# Fitting a minibinder to a MazG pyrophosphohydrolase

The site on this actinomycete MazG nucleotide pyrophosphohydrolase posed a mixed chemical problem. Aromatic rings, leucines and methionines lay alongside charged side chains and exposed backbone. A binder had to cover the greasy parts while giving partners to any polar groups it shut away from water.

Target sequence: MAKPSVSIIGSFRKHYAEILSAVKEFEAVGMIVNSPAVSRIVNPGEEYVRFESDPPHSLDHHIQSITLEKILASDFVYVVAPGGYVGRTTCYELGRVHERGVSVYFSEPVRDLPIEILPGAVLQPAVLASMMLRLYGA

Starting design, a helical minibinder of 68 residues: MSSEEERRLKAALLQLRVGFVWIVDKARAAGASPEEVAELVDGQGRYYRERYGVPPEEAADFRRRVLQ

Predicted starting complex, target first:
């Protein structure tokens, strides 16, 4: 069975280092990360983060649409939520992910979401990556 | 089966497989016997069958691997 694909979401402004670390953990076990493309941020401090790999001159909402389609195409979504923080954009993405029926895992417990978070859905990136390797790696 | 039903089954099966590993790791760390571990895994399988319609045969290979 092919290894599942993943998208990592969260606040790039607040938790860029944690998001980057999660990407590296999943890639280290051979998983495809559909989003984000790990590259240098070209508009630091803006509401909508742009990466070096994004199409130049695209409007921010077009980039958000492209990003969302990558997220929704993933086999599961991983939410980086230090301190249980989920920002406005991540909340919207979670609503779309939940409606699509895509599995979601979290780095930490998150309160006040209108979705059920099962106890086994809160896992550190290295732990989840190791579990995925055991299940899909031969 | 529709592509939506297929996607939802795939997602539920992924969750179940991850859940098997989590249960096995936790139970073994707590000193559970192989029989107790198998019972916990089978309980999780029954839950996903009832809750999400995951057929037991879809998980059988993963069940065998995690219980080794």
């Amino acid at each position: 069975m092919a290894k599942p694909s993943v998208s990592i979401i969260g606040s790039f402004r607040k938790h860029y280092a944690e998001i980057l670390s999660a990407v590296k953990e999943f890639e280290a076990v051979g998983m495809i990360v559909n989003s984000p493309a790990v590259s240098r941020i070209v508009n630091p401090g803006e509401e909508y983060v742009r990466f070096e790999s994004d199409p130049p001159h695209s409007l921010d909402h077009h980039i958000q649409s492209i990003t969302l389609e990558k997220i929704l195409a993933s086999d599961f979504v991983y939410v980086v939520a230090p301190g249980g923080y989920v920002g406005r954009t991540t909340c919207y993405e979670l609503g779309r992910v939940h409606e699509r029926g895509v599995s979601v895992y979290f780095s930490e417990p998150v309160r006040d979401l209108p979705i059920e978070i099962l106890p086994g859905a809160v896992l550190q990136p290295a732990v989840l990556a190791s579990m995925m390797l055991r299940l899909y790696g031969a | 089966m529709s592509s939506e039903e297929e996607r939802r089954l795939k997602a539920a099966l992924l969750q179940l497989r991850v859940g098997f590993v989590w249960i096995v790791d936790k139970a073994r760390a707590a000193g559970a016997s192989p029989e107790e571990v198998a019972e916990l895994v089978d309980g999780q399988g029954r839950y996903y069958r009832e809750r999400y319609g995951v057929p037991p045969e879809e998980a059988a290979d993963f069940r065998r691997r995690v219980l080794q």

The binder met the target mainly through its first helix. Each variant carried one swap and was compared with the template, meaning the best design up to that point. All structures and binding changes described here were computed, and none was measured.

## 1. R8K

The predicted grip of the R8K variant on the target loosened. In the template, R8 on the binder's first helix hydrogen-bonded to the backbone of target E99. With lysine, no reliable bound arrangement emerged. Both residues are positive, so arginine's longer reach and broad hydrogen-bonding tip probably mattered. R8 stayed.

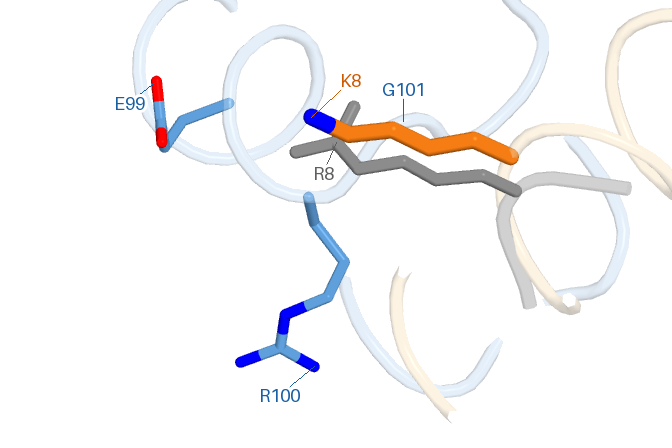
R8K beside target E99, R100 and G101, with the old side chain gray, the new one orange and target residues blue. Dashes in these pictures mark polar contacts in a single prediction; only those that persist from model to model count as bonds in the text.

## 2. A11Q

Upon A11Q, the complex was predicted to form less readily. Binder A11, in the first helix, hydrogen-bonded through its backbone to target S103, and the variant could not be placed with confidence. Glutamine has the same backbone groups, so its extra bulk may have obstructed that close approach. Alanine was retained.

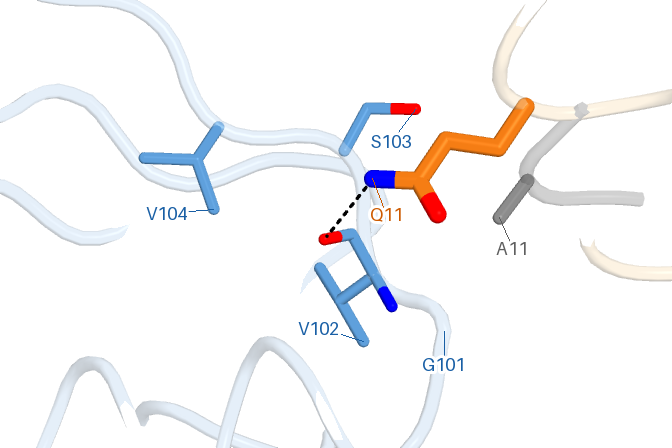
A11Q near target residues G101 to V104.

## 3. V21L

V21L was likely an improvement in predicted binding. Valine, farther along the binder's first helix, rested against target M131 and L135. Leucine kept those contacts and also reached R134. Its extra carbon plausibly covered more of this helical surface, where even an arginine offers a nonpolar stem. Leucine also suits a helix better than valine does. This variant became the template.

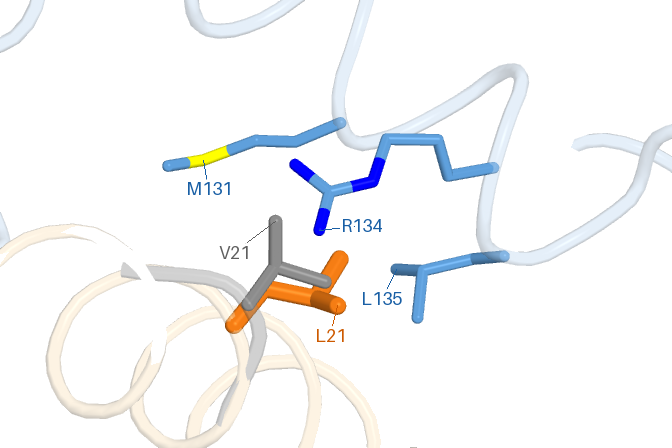
V21L with target M131, R134 and L135.

## 4. L21Q

Relative to the template, L21Q greatly weakened the predicted association with the target. The leucine's packing against target M131, R134 and L135 gave way to an uncertain binding position. Glutamine has comparable reach but ends in a polar amide. Together with the valine result, this suggested that length helped only when it was hydrophobic. L21 remained.

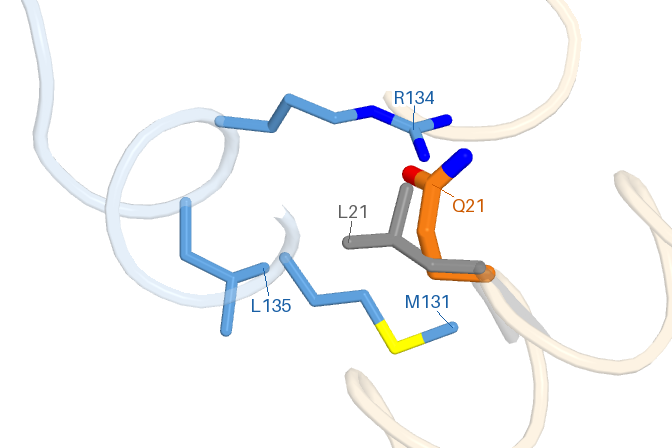
L21Q laid onto the earlier design's pose, beside target M131, R134 and L135.

## 5. K10P

The K10P variant was predicted to bind much worse and was dropped. Binder K10 had formed a salt bridge with target D75, whereas the proline variant had no dependable fit. Proline removes the charge, and it also lacks the backbone hydrogen that holds a helical turn together. Either the lost bridge or a distorted first helix could have been responsible.

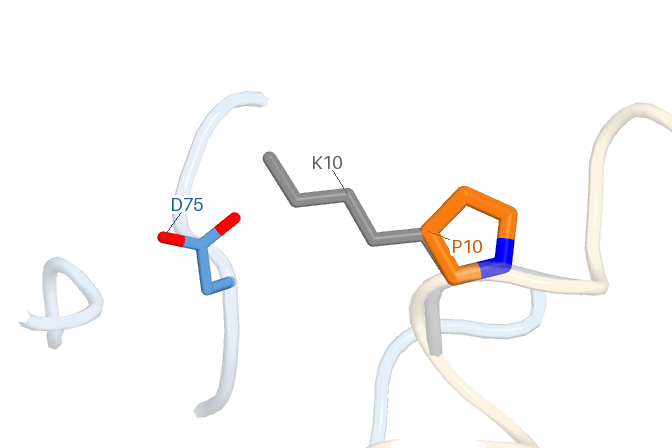
K10P laid onto the earlier design's pose, next to target D75.

## 6. L14H

Next came L14H, which badly hurt predicted binding. L14, in the middle of the binder's first helix, nestled against target F76, M132 and Y136. With histidine, the model found no convincing complex. A flat ring with polar nitrogens was probably a poor match for this oily pocket, so leucine stayed.

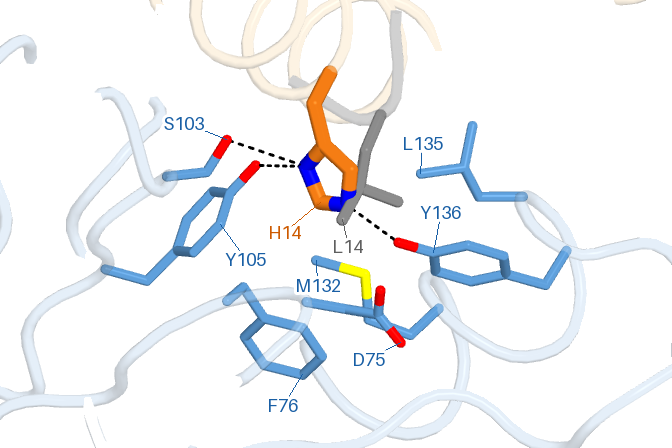
L14H among target residues including F76, Y105, M132 and Y136.

## 7. Q15R

The predicted grip of the Q15R variant tightened greatly. In the template, this first-helix glutamine only grazed target S103 and Y105. Arginine lay against S103, hydrogen-bonded to it, and also bonded to the backbone of target G101. Its length and hydrogen-bond donors seemed well suited to this polar stretch.

Elsewhere, binder R17 gained a hydrogen bond to target Y136, while binder W22 lost contact with target M131 and binder R65 lost its bond to the backbone of target R134. Q15R was carried forward.

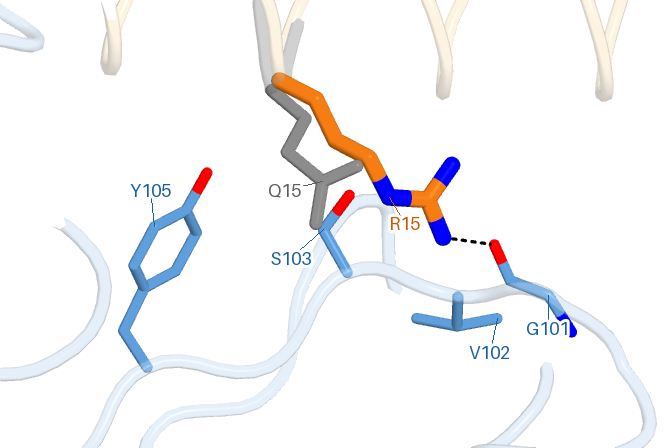
Q15R with target G101, V102, S103 and Y105.

## 8. R17T

Upon R17T, the modelled complex formed far less readily. R17, on the binder's first helix, had laid its stem against target L135 and hydrogen-bonded to Y136. The threonine variant's placement was unreliable. Threonine was probably too short for either job, and its branching near the backbone is unfavorable in helices. Arginine was kept.

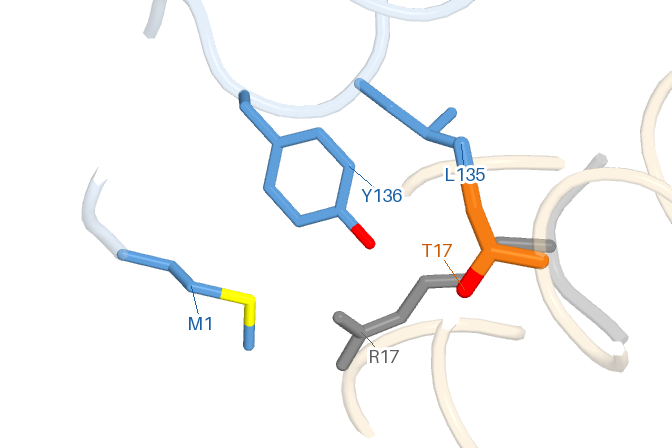
R17T near target M1, L135 and Y136.

## 9. R7E

R7E was likely a wash for predicted binding. Binder R7, early in the first helix, touched target R100 and hydrogen-bonded to its backbone, at the price of bringing like charges together. Glutamate made no lasting target contact, and the salt bridge between binder R51 and target E116 also disappeared. Relief from repulsion may have offset these losses. The template did not change.

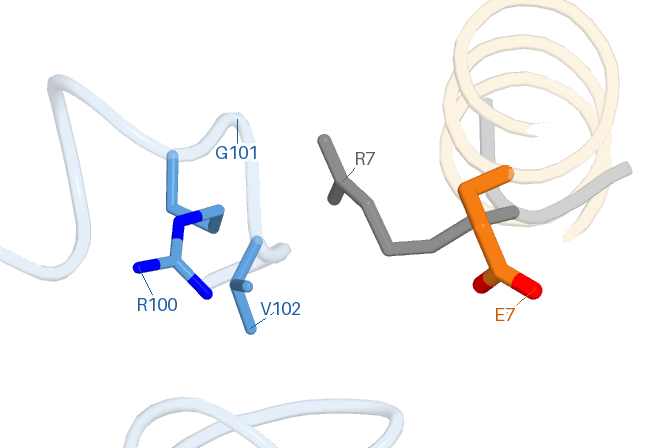
R7E beside target R100, G101 and V102.

## 10. L14V

Relative to the template, L14V sharply weakened the computed association. Leucine had reached target F76, M132 and Y136, but valine left the binder without a trustworthy pose. Since valine is also hydrophobic, greasiness alone was apparently insufficient. The pocket seemed to need leucine's length and shape as well, and L14 was kept.

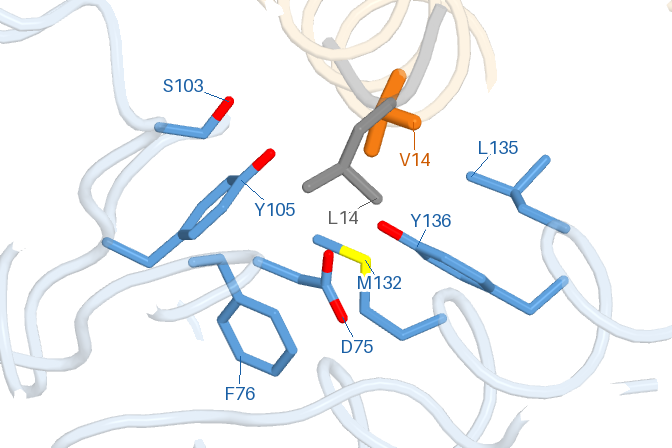
L14V among target residues including F76, Y105, M132 and Y136.

## 11. Y48H

The Y48H variant was predicted to bind better and became the template. Y48, on the binder's second helix, only brushed target L118, and histidine had no persistent contact with the target. The contacts therefore did not explain the gain. An indirect effect on neighboring binder side chains was possible but unproven.

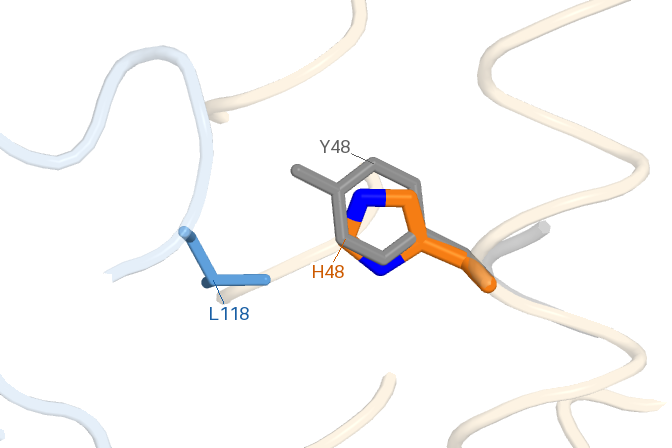
Y48H near target L118.

## 12. R15F

Next came R15F, which hurt predicted binding. Binder R15 had hydrogen-bonded to target S103 and the G101 backbone while resting on S103 and L118. Phenylalanine leaned on S103 and Y105 but could make neither bond. Binder L14 also exchanged its contacts with target P4 and Y105 for one with Y136. As with the earlier glutamine, the comparison suggested that this position benefited from both reach and hydrogen bonding. R15 stayed.

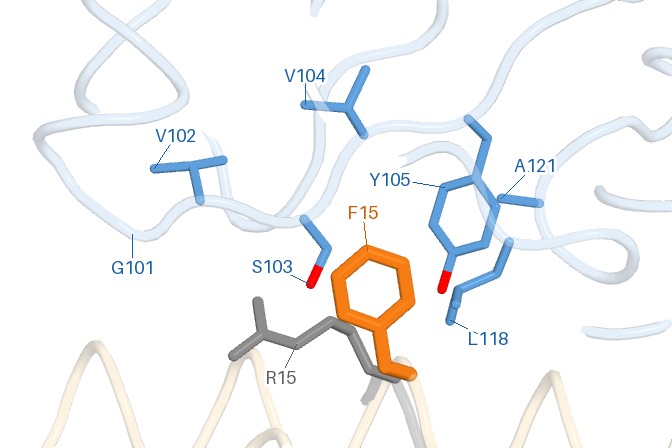
R15F among target residues including G101, S103, Y105 and L118.

## 13. F62Y

The predicted grip of the F62Y variant neither tightened nor loosened appreciably. F62, on the binder's third helix, sat against target L135, whereas tyrosine merely skimmed target M1. Losing the L135 contact cost little, perhaps because binder R17 and L21 also covered that residue in the template. Phenylalanine remained.

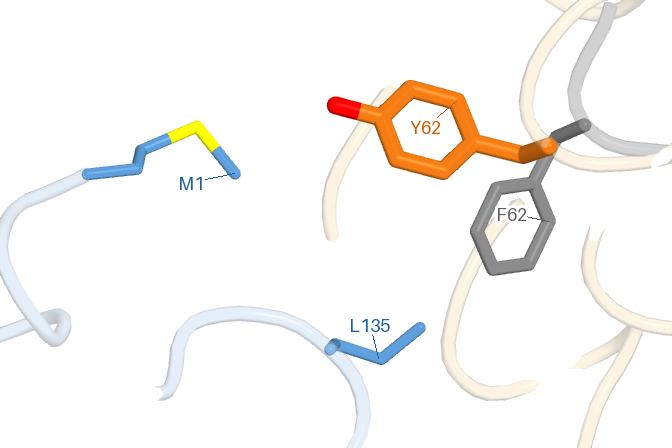
F62Y near target M1 and L135.

## 14. R65H

Upon R65H, the complex was predicted to form about as readily. R65, on the binder's third helix, had bonded to the target's backbone in earlier designs, but it had no stable target contact in this template. Histidine had none either, so the swap probably had little to disturb. R65 was left in place.

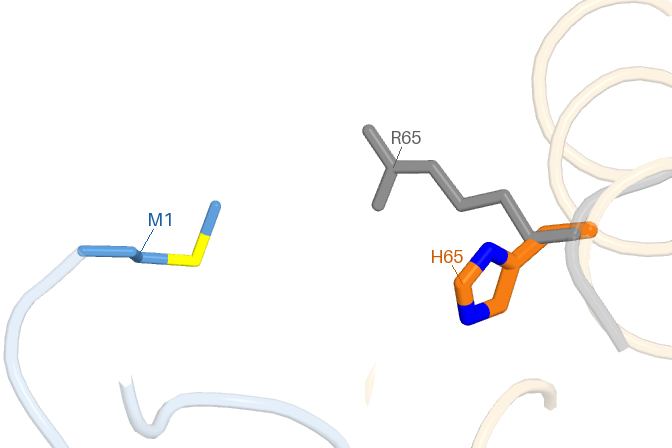
R65H near target M1.

## 15. L14E

L14E was likely a major setback for predicted binding. In this template, binder L14 was surrounded by target P4, F76, Y105 and M132. Glutamate yielded no credible bound pose. Burying a carboxylate among nonpolar groups is costly, and nearby target D75 may have repelled it. Like histidine and valine, it apparently lacked the combination of shape and hydrophobicity that leucine supplied. L14 stayed.

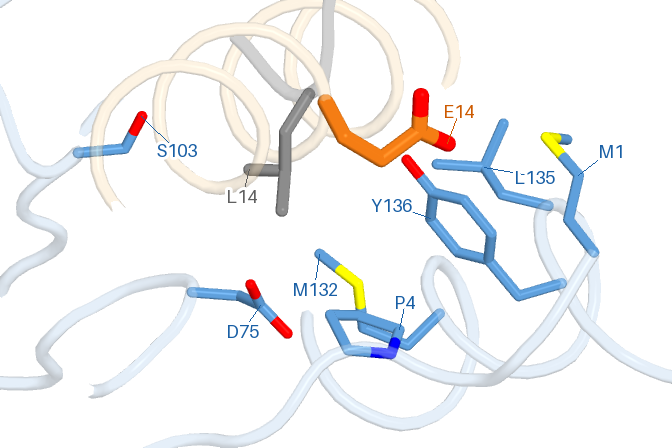
L14E laid onto the earlier design's pose, among target residues including P4, D75, M132 and Y136.

## 16. W22S

Relative to the template, W22S greatly weakened the predicted association. W22, on the binder's first helix, spread its rings over target P119 and G120. Serine made only glancing contact with G120, L123 and M131. The hydrogen bonds from binder R8 to target E99 and from binder A11 to target S103 vanished too, suggesting that tryptophan helped seat the whole helix. W22 was retained.

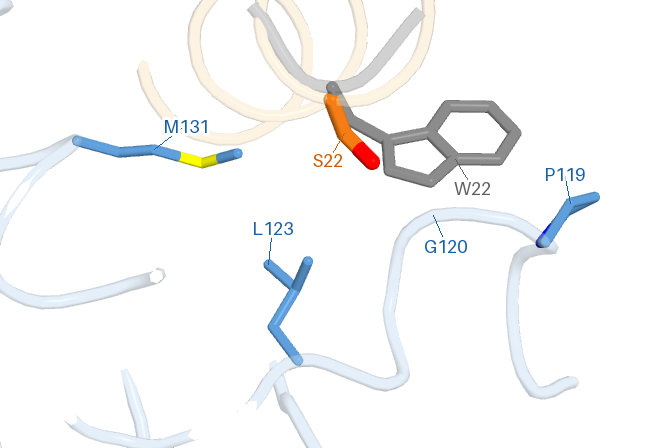
W22S with target P119, G120, L123 and M131.

## What this target wants from a binder

The best design combined V21L, Q15R and Y48H. It was predicted to bind far better than the starting design, with a confidently modelled interface.

Final sequence: MSSEEERRLKAALLRLRVGFLWIVDKARAAGASPEEVAELVDGQGRYHRERYGVPPEEAADFRRRVLQ

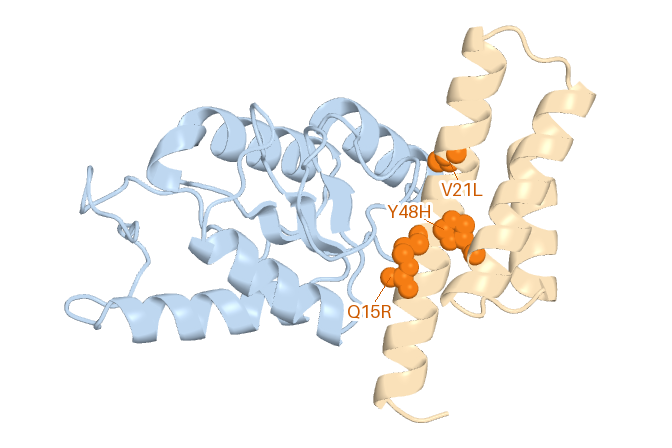
The final complex, with the target pale blue, the binder pale orange and the side chains changed from the start as orange spheres.

The predictions favored a first helix with well-fitted hydrophobic side chains. These were leucine at binder position 14 against target F76, Y105 and M132, leucine at 21 against target M131, R134 and L135, and tryptophan at 22 over target P119 and G120.

Around them, the predictions favored long hydrogen-bond donors: arginine at 8 for the target's E99 and R100 backbone, at 15 for G101 and S103, and at 17 for Y136. Small alanine suited position 11, and lysine at 10 paired with target D75.

Binder V18, D25, Y47, R51 and Y52 also contacted the target but were never varied. Histidine was preferred to tyrosine at 48 for unclear reasons, while positions 7, 62 and 65 tolerated the swaps tried.

The predictions argued against polar or shorter side chains at 14, 21 and 22, extra bulk at 11, replacing the arginines at 8, 15 and 17, and proline within the binding helix.